# Shaping an antibody Fv against phage regulatory protein CII

The target was phage regulatory protein CII from Xanthomonadaceae, possibly a single domain of it.

Target sequence: MHIIDAAHKTVHAYPGGSESLAPRIGMSAAVLRNKVNPNNTTHHLTLVEASEVMGVTGDDRILHALAAQHGYTLQRVDTPTTGSLLTALLSASSAKGKLAEIINDALADGRITPNEANDIATSCGDAQAFLAQVAQHARAAVEKGRAAA

Starting Fv, numbered sequentially along each chain: VH: QVQLVQSGAEVKETGESLNISCKVSGNSFKSYYVSWVRQMPGNGLEWMGRIENEDGYANYRPSFQGHVTISADKSTSTAYLQWRSLKASDTAMYYCARESYDPDSDDYYYLALGIWGQGTMVTVSS VL: EIVMTQSPLTLPVTPGAPASISCRSSQSLLDDDGNNFLDWYLQKPGQSPQLLIYLASNRFSGVPDRFSGSGSGTDFTLKISRVEAEDVGVYYCMQDVNLADFGQGTRLEIK

Modelled complex:
Amino acid sequence: MHIIDAAHKTVHAYPGGSESLAPRIGMSAAVLRNKVNPNNTTHHLTLVEASEVMGVTGDDRILHALAAQHGYTLQRVDTPTTGSLLTALLSASSAKGKLAEIINDALADGRITPNEANDIATSCGDAQAFLAQVAQHARAAVEKGRAAA
Amino acid sequence: QVQLVQSGAEVKETGESLNISCKVSGNSFKSYYVSWVRQMPGNGLEWMGRIENEDGYANYRPSFQGHVTISADKSTSTAYLQWRSLKASDTAMYYCARESYDPDSDDYYYLALGIWGQGTMVTVSS
Amino acid sequence: EIVMTQSPLTLPVTPGAPASISCRSSQSLLDDDGNNFLDWYLQKPGQSPQLLIYLASNRFSGVPDRFSGSGSGTDFTLKISRVEAEDVGVYYCMQDVNLADFGQGTRLEIK
């Protein structure tokens, strides 16, 4: 999705559209409508305004579109609320094992179907999320349990 | 050039449904807004609401919310104004109008109603 | 809802004389970008409305230069430097800052 289209859809998907959203980000509805209008070549959202739109709506598709334009994918990084470094590592290892099984089953048929490709992509996303949690738990553990053993 | 062509005049009875149309031809823009404007006999203009054609997002003047439905079909470039149950007070001329830019301006805005349909007269008798 | 109040409601003018129409809004139409979201329309007898002025002061394409708009915030004026017979009709101001609202109209007549 092109970033301009992402901004346009984010504003229109918000309940009440630009009429409801614009006051929450400190502009008139008319100005917001024009800043996200894909035909408008003279007015666009500023970086701050795009950040505010994402914050107020809870819709991060502008961020994902920008990342995709630059060849990146994004993973949401949640603060750990439960578990430990060990449980995070075990979950990541389990997710990697599941991915390996899915790939092995797909290759056993000699072809990868669209459903199998989607399963692989989903399993990759799960594994990436758990590895991010491992990294977060490792940082949280620095004050505890390091070398004290 | 961009033109708005409305459906023909309608004569209806109270309680009937009605759907009038506004076809946008000659348009090169992916996204545009169509407003509906009512003019009751002998009266001024009343803005009723607008719709963005690409995503089908509509805004209404509160007095028209729930009484009319504004919709769009982007595959045919057509906006619609719909009543589920007409009242005698719905007797009026109905215009569609498209937001436009002025090519003679340094700024490009979809803010003003630069292109108007010919109007659809709706007569509702009891 | 923004209340748009026009004056006068009826304006008789001698051909060739200037004309001035006032539009006042209940809220400021000036936005953070410095634009006044106030437009002027003319509806000639038996015709659809036509755009004359957008953003308070910009003439729309094809509008004669005898038409000019001015004002800011809550007070706006449309001026016709020399009225011609073809200028007869009803003039409306409209705001488009929050939804949209028309003024009640000013009927320009040739006396």

All structures and binding outcomes here came from computer predictions, not from measurements.

## Round 1

Leucine in place of VH Tyr57, aspartate in place of VH Tyr110 and isoleucine in place of VL Asn98 gave a predicted gain and became the working design. Leu57 kept tyrosine's contact with CII His12 and added Gly16 and Gly17, whose exposed backbone may suit a compact hydrophobic group. Ile98 settled against CII Ala29. Asp110 gave up hydrogen bonds to CII Asn34 and Asn39, so its contacts did not explain the gain.

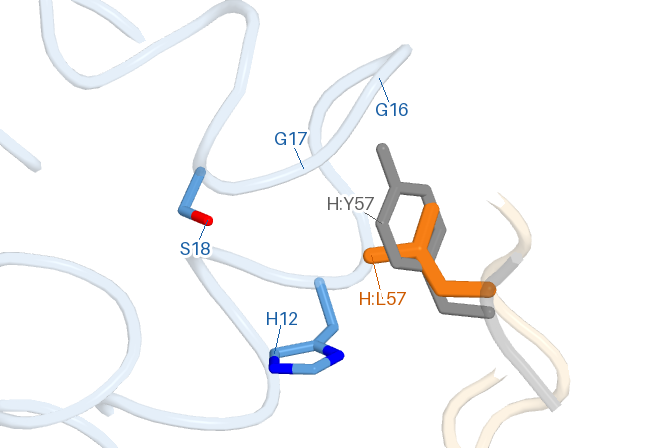
Leucine in place of VH Tyr57 near CII His12, Gly16 and Gly17, with the old side chain gray, the new one orange and target residues blue. Each close-up shows one of several predicted models, with close polar atoms joined by dashes; the text goes by what most predictions agree on, which may be fewer bonds.

## Round 2

Threonine in place of VH Asp106, glutamate in place of VH Asp107 and isoleucine in place of VL Leu99 caused a large predicted loss. No reliable binding arrangement emerged. Asp107 had hydrogen-bonded to CII Thr42, and Leu99 had held CII Glu19 through packing and a backbone hydrogen bond. Lengthening the acid or moving leucine's branch may have disturbed those fits.

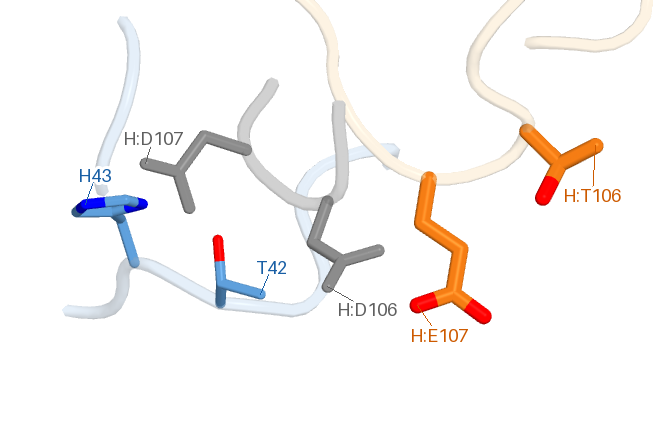
Glutamate in place of VH Asp107 and threonine in place of VH Asp106, overlaid on the earlier pose by CII Thr42 and His43.

## Round 3

With leucine in place of VH Asp110 and arginine in place of VL Leu99, predicted binding fell sharply. The model could not place the Fv with confidence. Asp110 had only grazed CII Arg33 and Asn34. Arginine might have been expected to pair with CII Glu19, but charge matching did not rescue this combination.

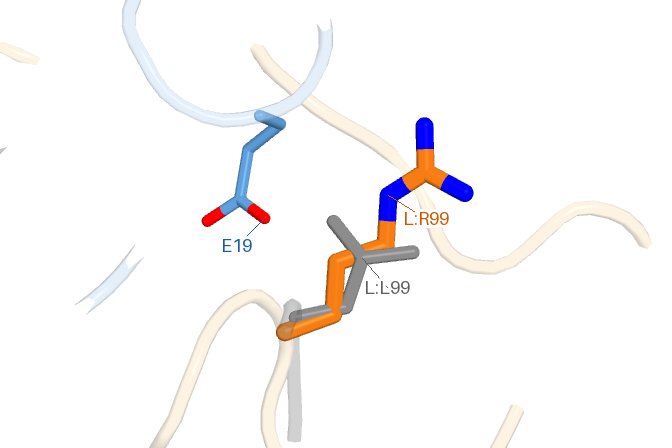
Arginine in place of VL Leu99, overlaid on the earlier pose by CII Glu19.

## Round 4

A predicted loss followed valine in place of VH Phe29, phenylalanine in place of VH Leu57 and lysine in place of VH Leu111. The first two kept their predecessors' partners. Lys111 lost leucine's packing against CII Arg33, perhaps through repulsion between positive charges. The salt bridge from VH Glu54 to CII Lys9 also disappeared, although VH Lys30 gained one to CII Asp5.

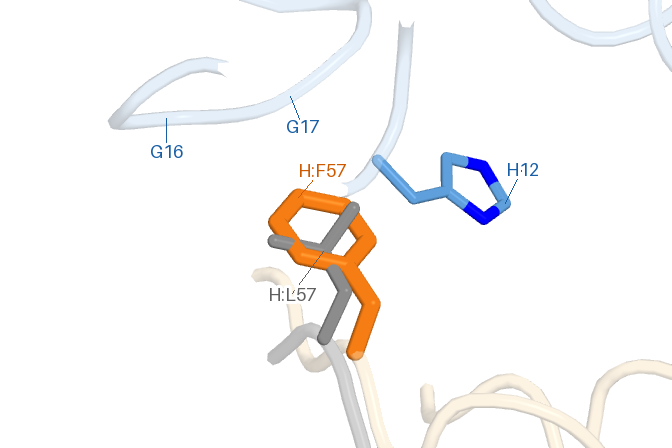
Phenylalanine in place of VH Leu57 near CII His12, Gly16 and Gly17.

## Round 5

Glycine in place of VH Asp55 and glutamate in place of VH Asp110 produced a steep predicted loss. The pose became uncertain. Asp55 had hydrogen-bonded to CII His8, paired with Lys9 and packed against His12, and glycine had no side chain for those jobs. Glu110 kept its charge but added length, which may also have mattered.

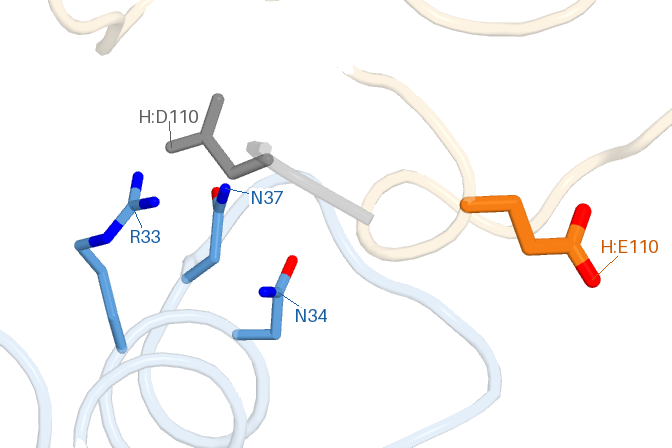
Glutamate in place of VH Asp110, overlaid on the earlier pose by CII Arg33, Asn34 and Asn37.

## Round 6

Arginine in place of VH Tyr33, isoleucine in place of VH Leu57 and serine in place of VH Asp106 led to a large predicted loss. No dependable complex was found. Tyr33 had hydrogen-bonded to CII His12 and lain against Arg33. Replacing its ring with a positive charge beside that arginine was a plausible cause, though untested alone.

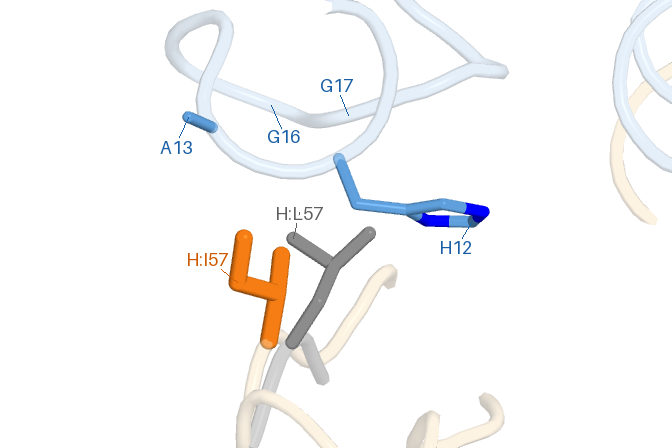
Isoleucine in place of VH Leu57 near CII His12, Gly16 and Gly17.

## Round 7

Isoleucine in place of VH Glu54, tyrosine in place of VH Leu57 and threonine in place of VH Leu111 registered a predicted loss. Ile54 could not keep the salt bridge to CII Lys9. Tyr57 moved from CII His12 and the glycines to Ala13, Tyr14 and Pro15, while Thr111 only brushed Arg33, where leucine had packed. New hydrogen bonds from VH Glu52 apparently did not compensate.

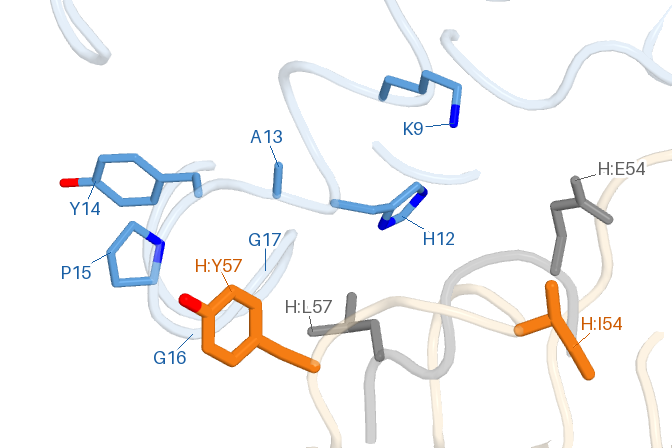
Tyrosine in place of VH Leu57 and isoleucine in place of VH Glu54 near CII Lys9 and His12 through Gly17.

## Round 8

The predicted loss was large for arginine in place of VH Glu52 with histidine in place of VH Glu99. The Fv had no convincing placement. Glu52 had rested against CII His12, while Glu99 had lacked a steady partner. Removing two acids and adding a long cation probably suited a surface bearing Lys9 and Arg33 poorly.

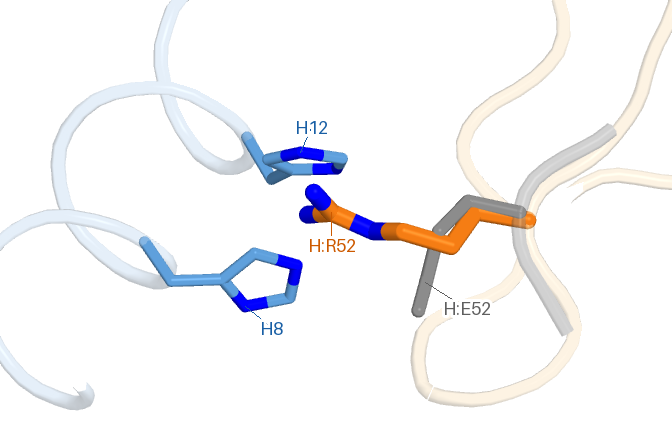
Arginine in place of VH Glu52, overlaid on the earlier pose by CII His8 and His12.

## Round 9

Aspartate in place of VH Tyr108 and valine in place of VL Ile98 brought a predicted gain, and both entered the working design. Tyr108 had packed against CII Asn37 and Asn39, with a backbone hydrogen bond to Asn40. Asp108 instead hydrogen-bonded to Thr42, suggesting that this polar loop suited a small acceptor. Val98 loosened its contact with CII Ala29, while VH Leu111 gained packing against CII Asn34.

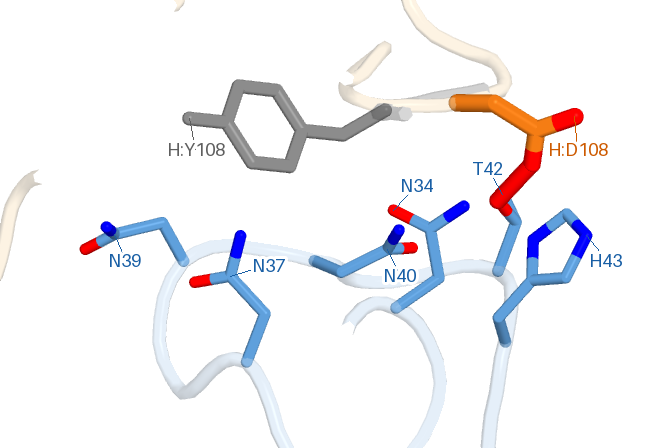
Aspartate in place of VH Tyr108 near CII Asn37, Asn39, Asn40 and Thr42.

## Round 10

Isoleucine in place of VH Arg50 and glutamate in place of VH Asp55 resulted in a heavy predicted loss. Arg50 had formed a salt bridge with CII Glu19 and packed against Arg33 despite their like charges. Ile50 made no lasting contact, and the pose shifted, with other salt bridges breaking. Glu55 still reached CII Lys9 and His12, making the missing arginine the likelier cause.

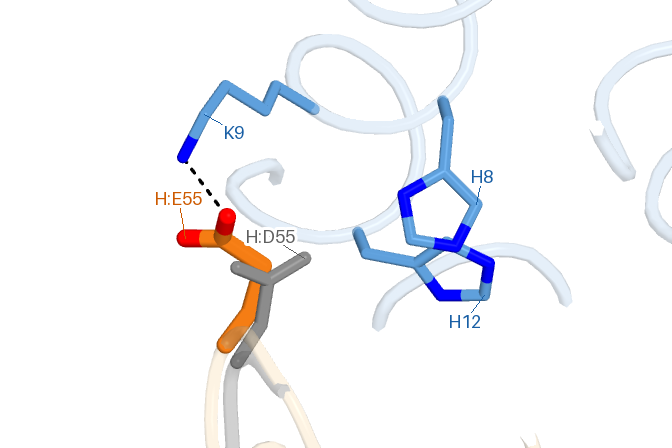
Glutamate in place of VH Asp55 near CII His8, Lys9 and His12.

## Round 11

Aspartate in place of VH Glu52, phenylalanine in place of VH Tyr101 and alanine in place of VH Leu113 yielded a predicted gain, and all were carried forward. Where Glu52 had only packed against CII His8 and His12, the shorter Asp52 hydrogen-bonded to both. Phe101 lay against CII Asn39 and Asn40, whereas tyrosine had found no steady partner. Position 113 stayed out of contact. Salt bridges to CII Lys9 and Arg33 vanished, suggesting that well-placed hydrogen bonds and packing could outweigh them.

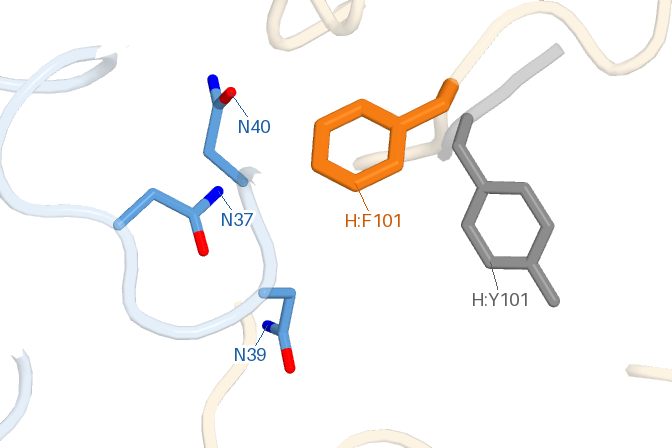
Phenylalanine in place of VH Tyr101 near CII Asn37, Asn39 and Asn40.

## Round 12

Glycine in place of VH Asp108, asparagine in place of VH Asp110 and methionine in place of VL Leu99 incurred a large predicted loss. The binding mode was left unresolved. By now, Asp108 hydrogen-bonded along CII Asn40 to His43, largely through backbone, and Asp110 to Asn34 and Asn37. Added flexibility and two lost charges may have undone this network, although Leu99's fit against CII Glu19 was also at stake.

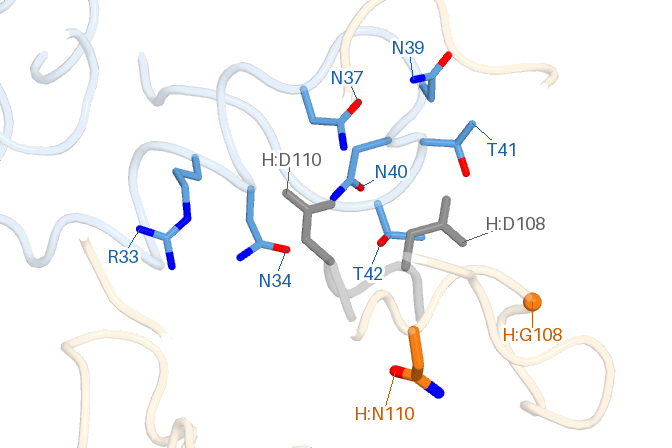
Glycine in place of VH Asp108 and asparagine in place of VH Asp110, overlaid on the earlier pose by CII Asn34, Asn37 and Asn40 through Thr42.

## Round 13

Leucine in place of VH Phe29, glycine in place of VH Asp52 and leucine in place of VH Asn59 amounted to a major predicted loss. No trustworthy pose remained. Phe29 had packed against CII Asn39. Asp52 had hydrogen-bonded to CII His8 and His12, and Asn59 to the Gly16 backbone, bonds that neither replacement could supply through a side chain.

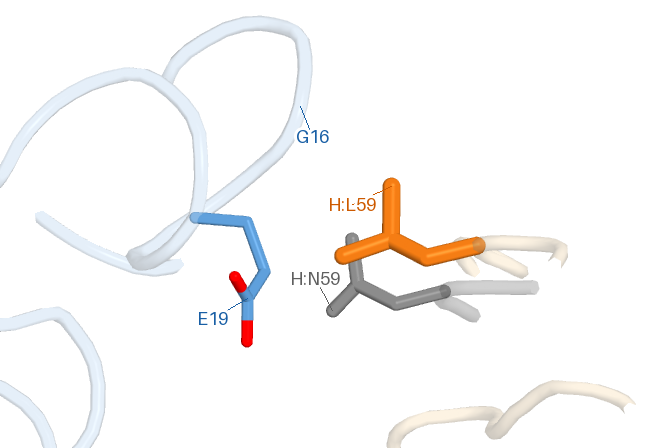
Leucine in place of VH Asn59 near CII Gly16 and Glu19.

## Round 14

Threonine in place of VH Asp108, phenylalanine in place of VH Tyr109 and threonine in place of VL Val97 ended in a large predicted loss. The model did not settle on an interface. Tyr109 had packed against CII His43, and Val97 had shared a backbone hydrogen bond with CII Ala30. Both contacts could in principle have survived, so suspicion fell on losing Asp108's carboxylate beside CII Thr41.

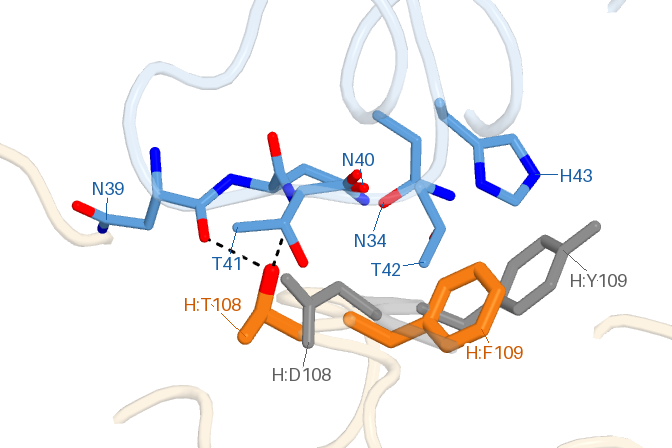
Threonine in place of VH Asp108 and phenylalanine in place of VH Tyr109, overlaid on the earlier pose by CII Asn40 through His43.

## Round 15

Predicted binding dropped steeply with glutamate in place of VH Asp55, serine in place of VH Leu57 and isoleucine in place of VL Phe37. Glu55 gained a salt bridge to CII Lys9, but both it and VH Asp52 lacked the earlier hydrogen bonds to His12. The smaller Ser57 and Ile37 largely gave up packing against the CII His12 patch and Ala30, respectively. Extra salt bridges apparently could not replace close fit.

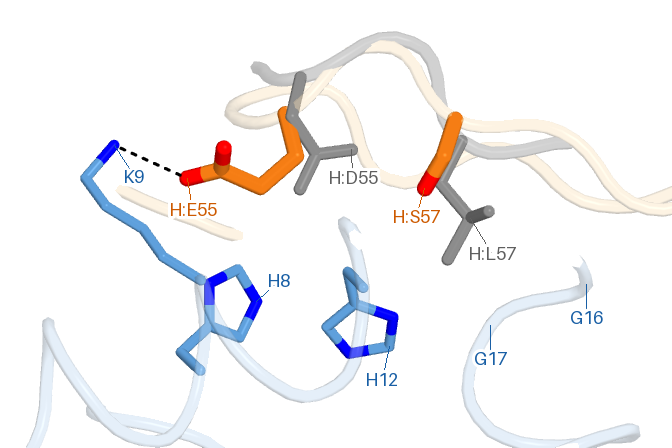
Glutamate in place of VH Asp55 and serine in place of VH Leu57 near CII Lys9, His12, Gly16 and Gly17.

## Round 16

Leucine in place of VH Arg50, phenylalanine in place of VH Asp110 and methionine in place of VL Phe37 gave a large predicted loss. The complex could not be modelled reliably. The mutations removed the charge paired with CII Glu19, the polar side chain beside Asn37 and the ring against Ala30, any of which could have mattered.

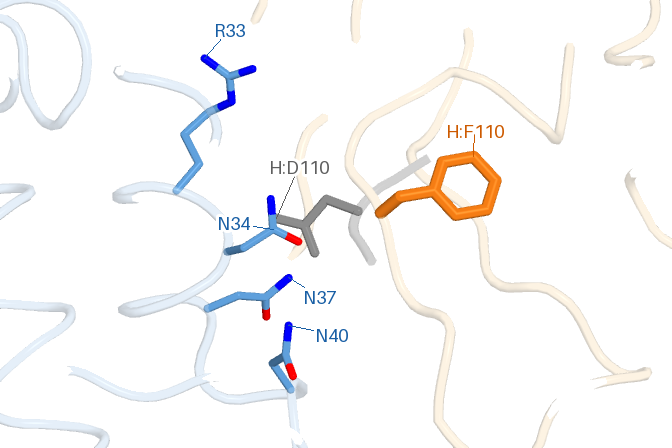
Phenylalanine in place of VH Asp110, overlaid on the earlier pose by CII Arg33, Asn34 and Asn37.

## What the predictions favor against CII

The best design came from round 11, with a confidently modelled interface and a large predicted gain over the start.

Final Fv: VH: QVQLVQSGAEVKETGESLNISCKVSGNSFKSYYVSWVRQMPGNGLEWMGRIDNEDGLANYRPSFQGHVTISADKSTSTAYLQWRSLKASDTAMYYCARESFDPDSDDDYDLAAGIWGQGTMVTVSS VL: EIVMTQSPLTLPVTPGAPASISCRSSQSLLDDDGNNFLDWYLQKPGQSPQLLIYLASNRFSGVPDRFSGSGSGTDFTLKISRVEAEDVGVYYCMQDVVLADFGQGTRLEIK

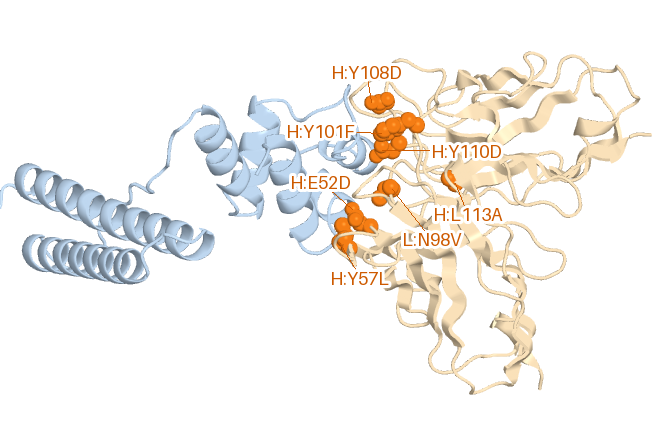
The final complex, with CII pale blue, the Fv pale orange and side chains that differ from the start as orange spheres.

Mutations always came in groups, so individual preferences remain inferences. Around CII His8 and His12, the predictions favored short hydrogen-bonding aspartates at VH 52 and 55, supported by VH Tyr33. Leucine at VH 57 covered His12, Gly16 and Gly17, while VH Asn59 bonded to the Gly16 backbone. CII Glu19 was best served by the charge of VH Arg50 and the packing of VL Leu99.

Along CII Asn34 to His43, the favored pattern was aspartates at VH 107, 108 and 110, with aromatic packing from VH Phe29, Phe101 and Tyr109. CII Ala29 and Ala30 suited hydrophobic partners, here VL Val98 and Phe37.

The predictions disfavored combinations that lengthened or removed those aspartates, replaced VH Arg50, VH Leu57 or VL Leu99, or added positive charge near CII Arg33. Overall, they favored closely fitted hydrogen bonds and packing over additional salt bridges.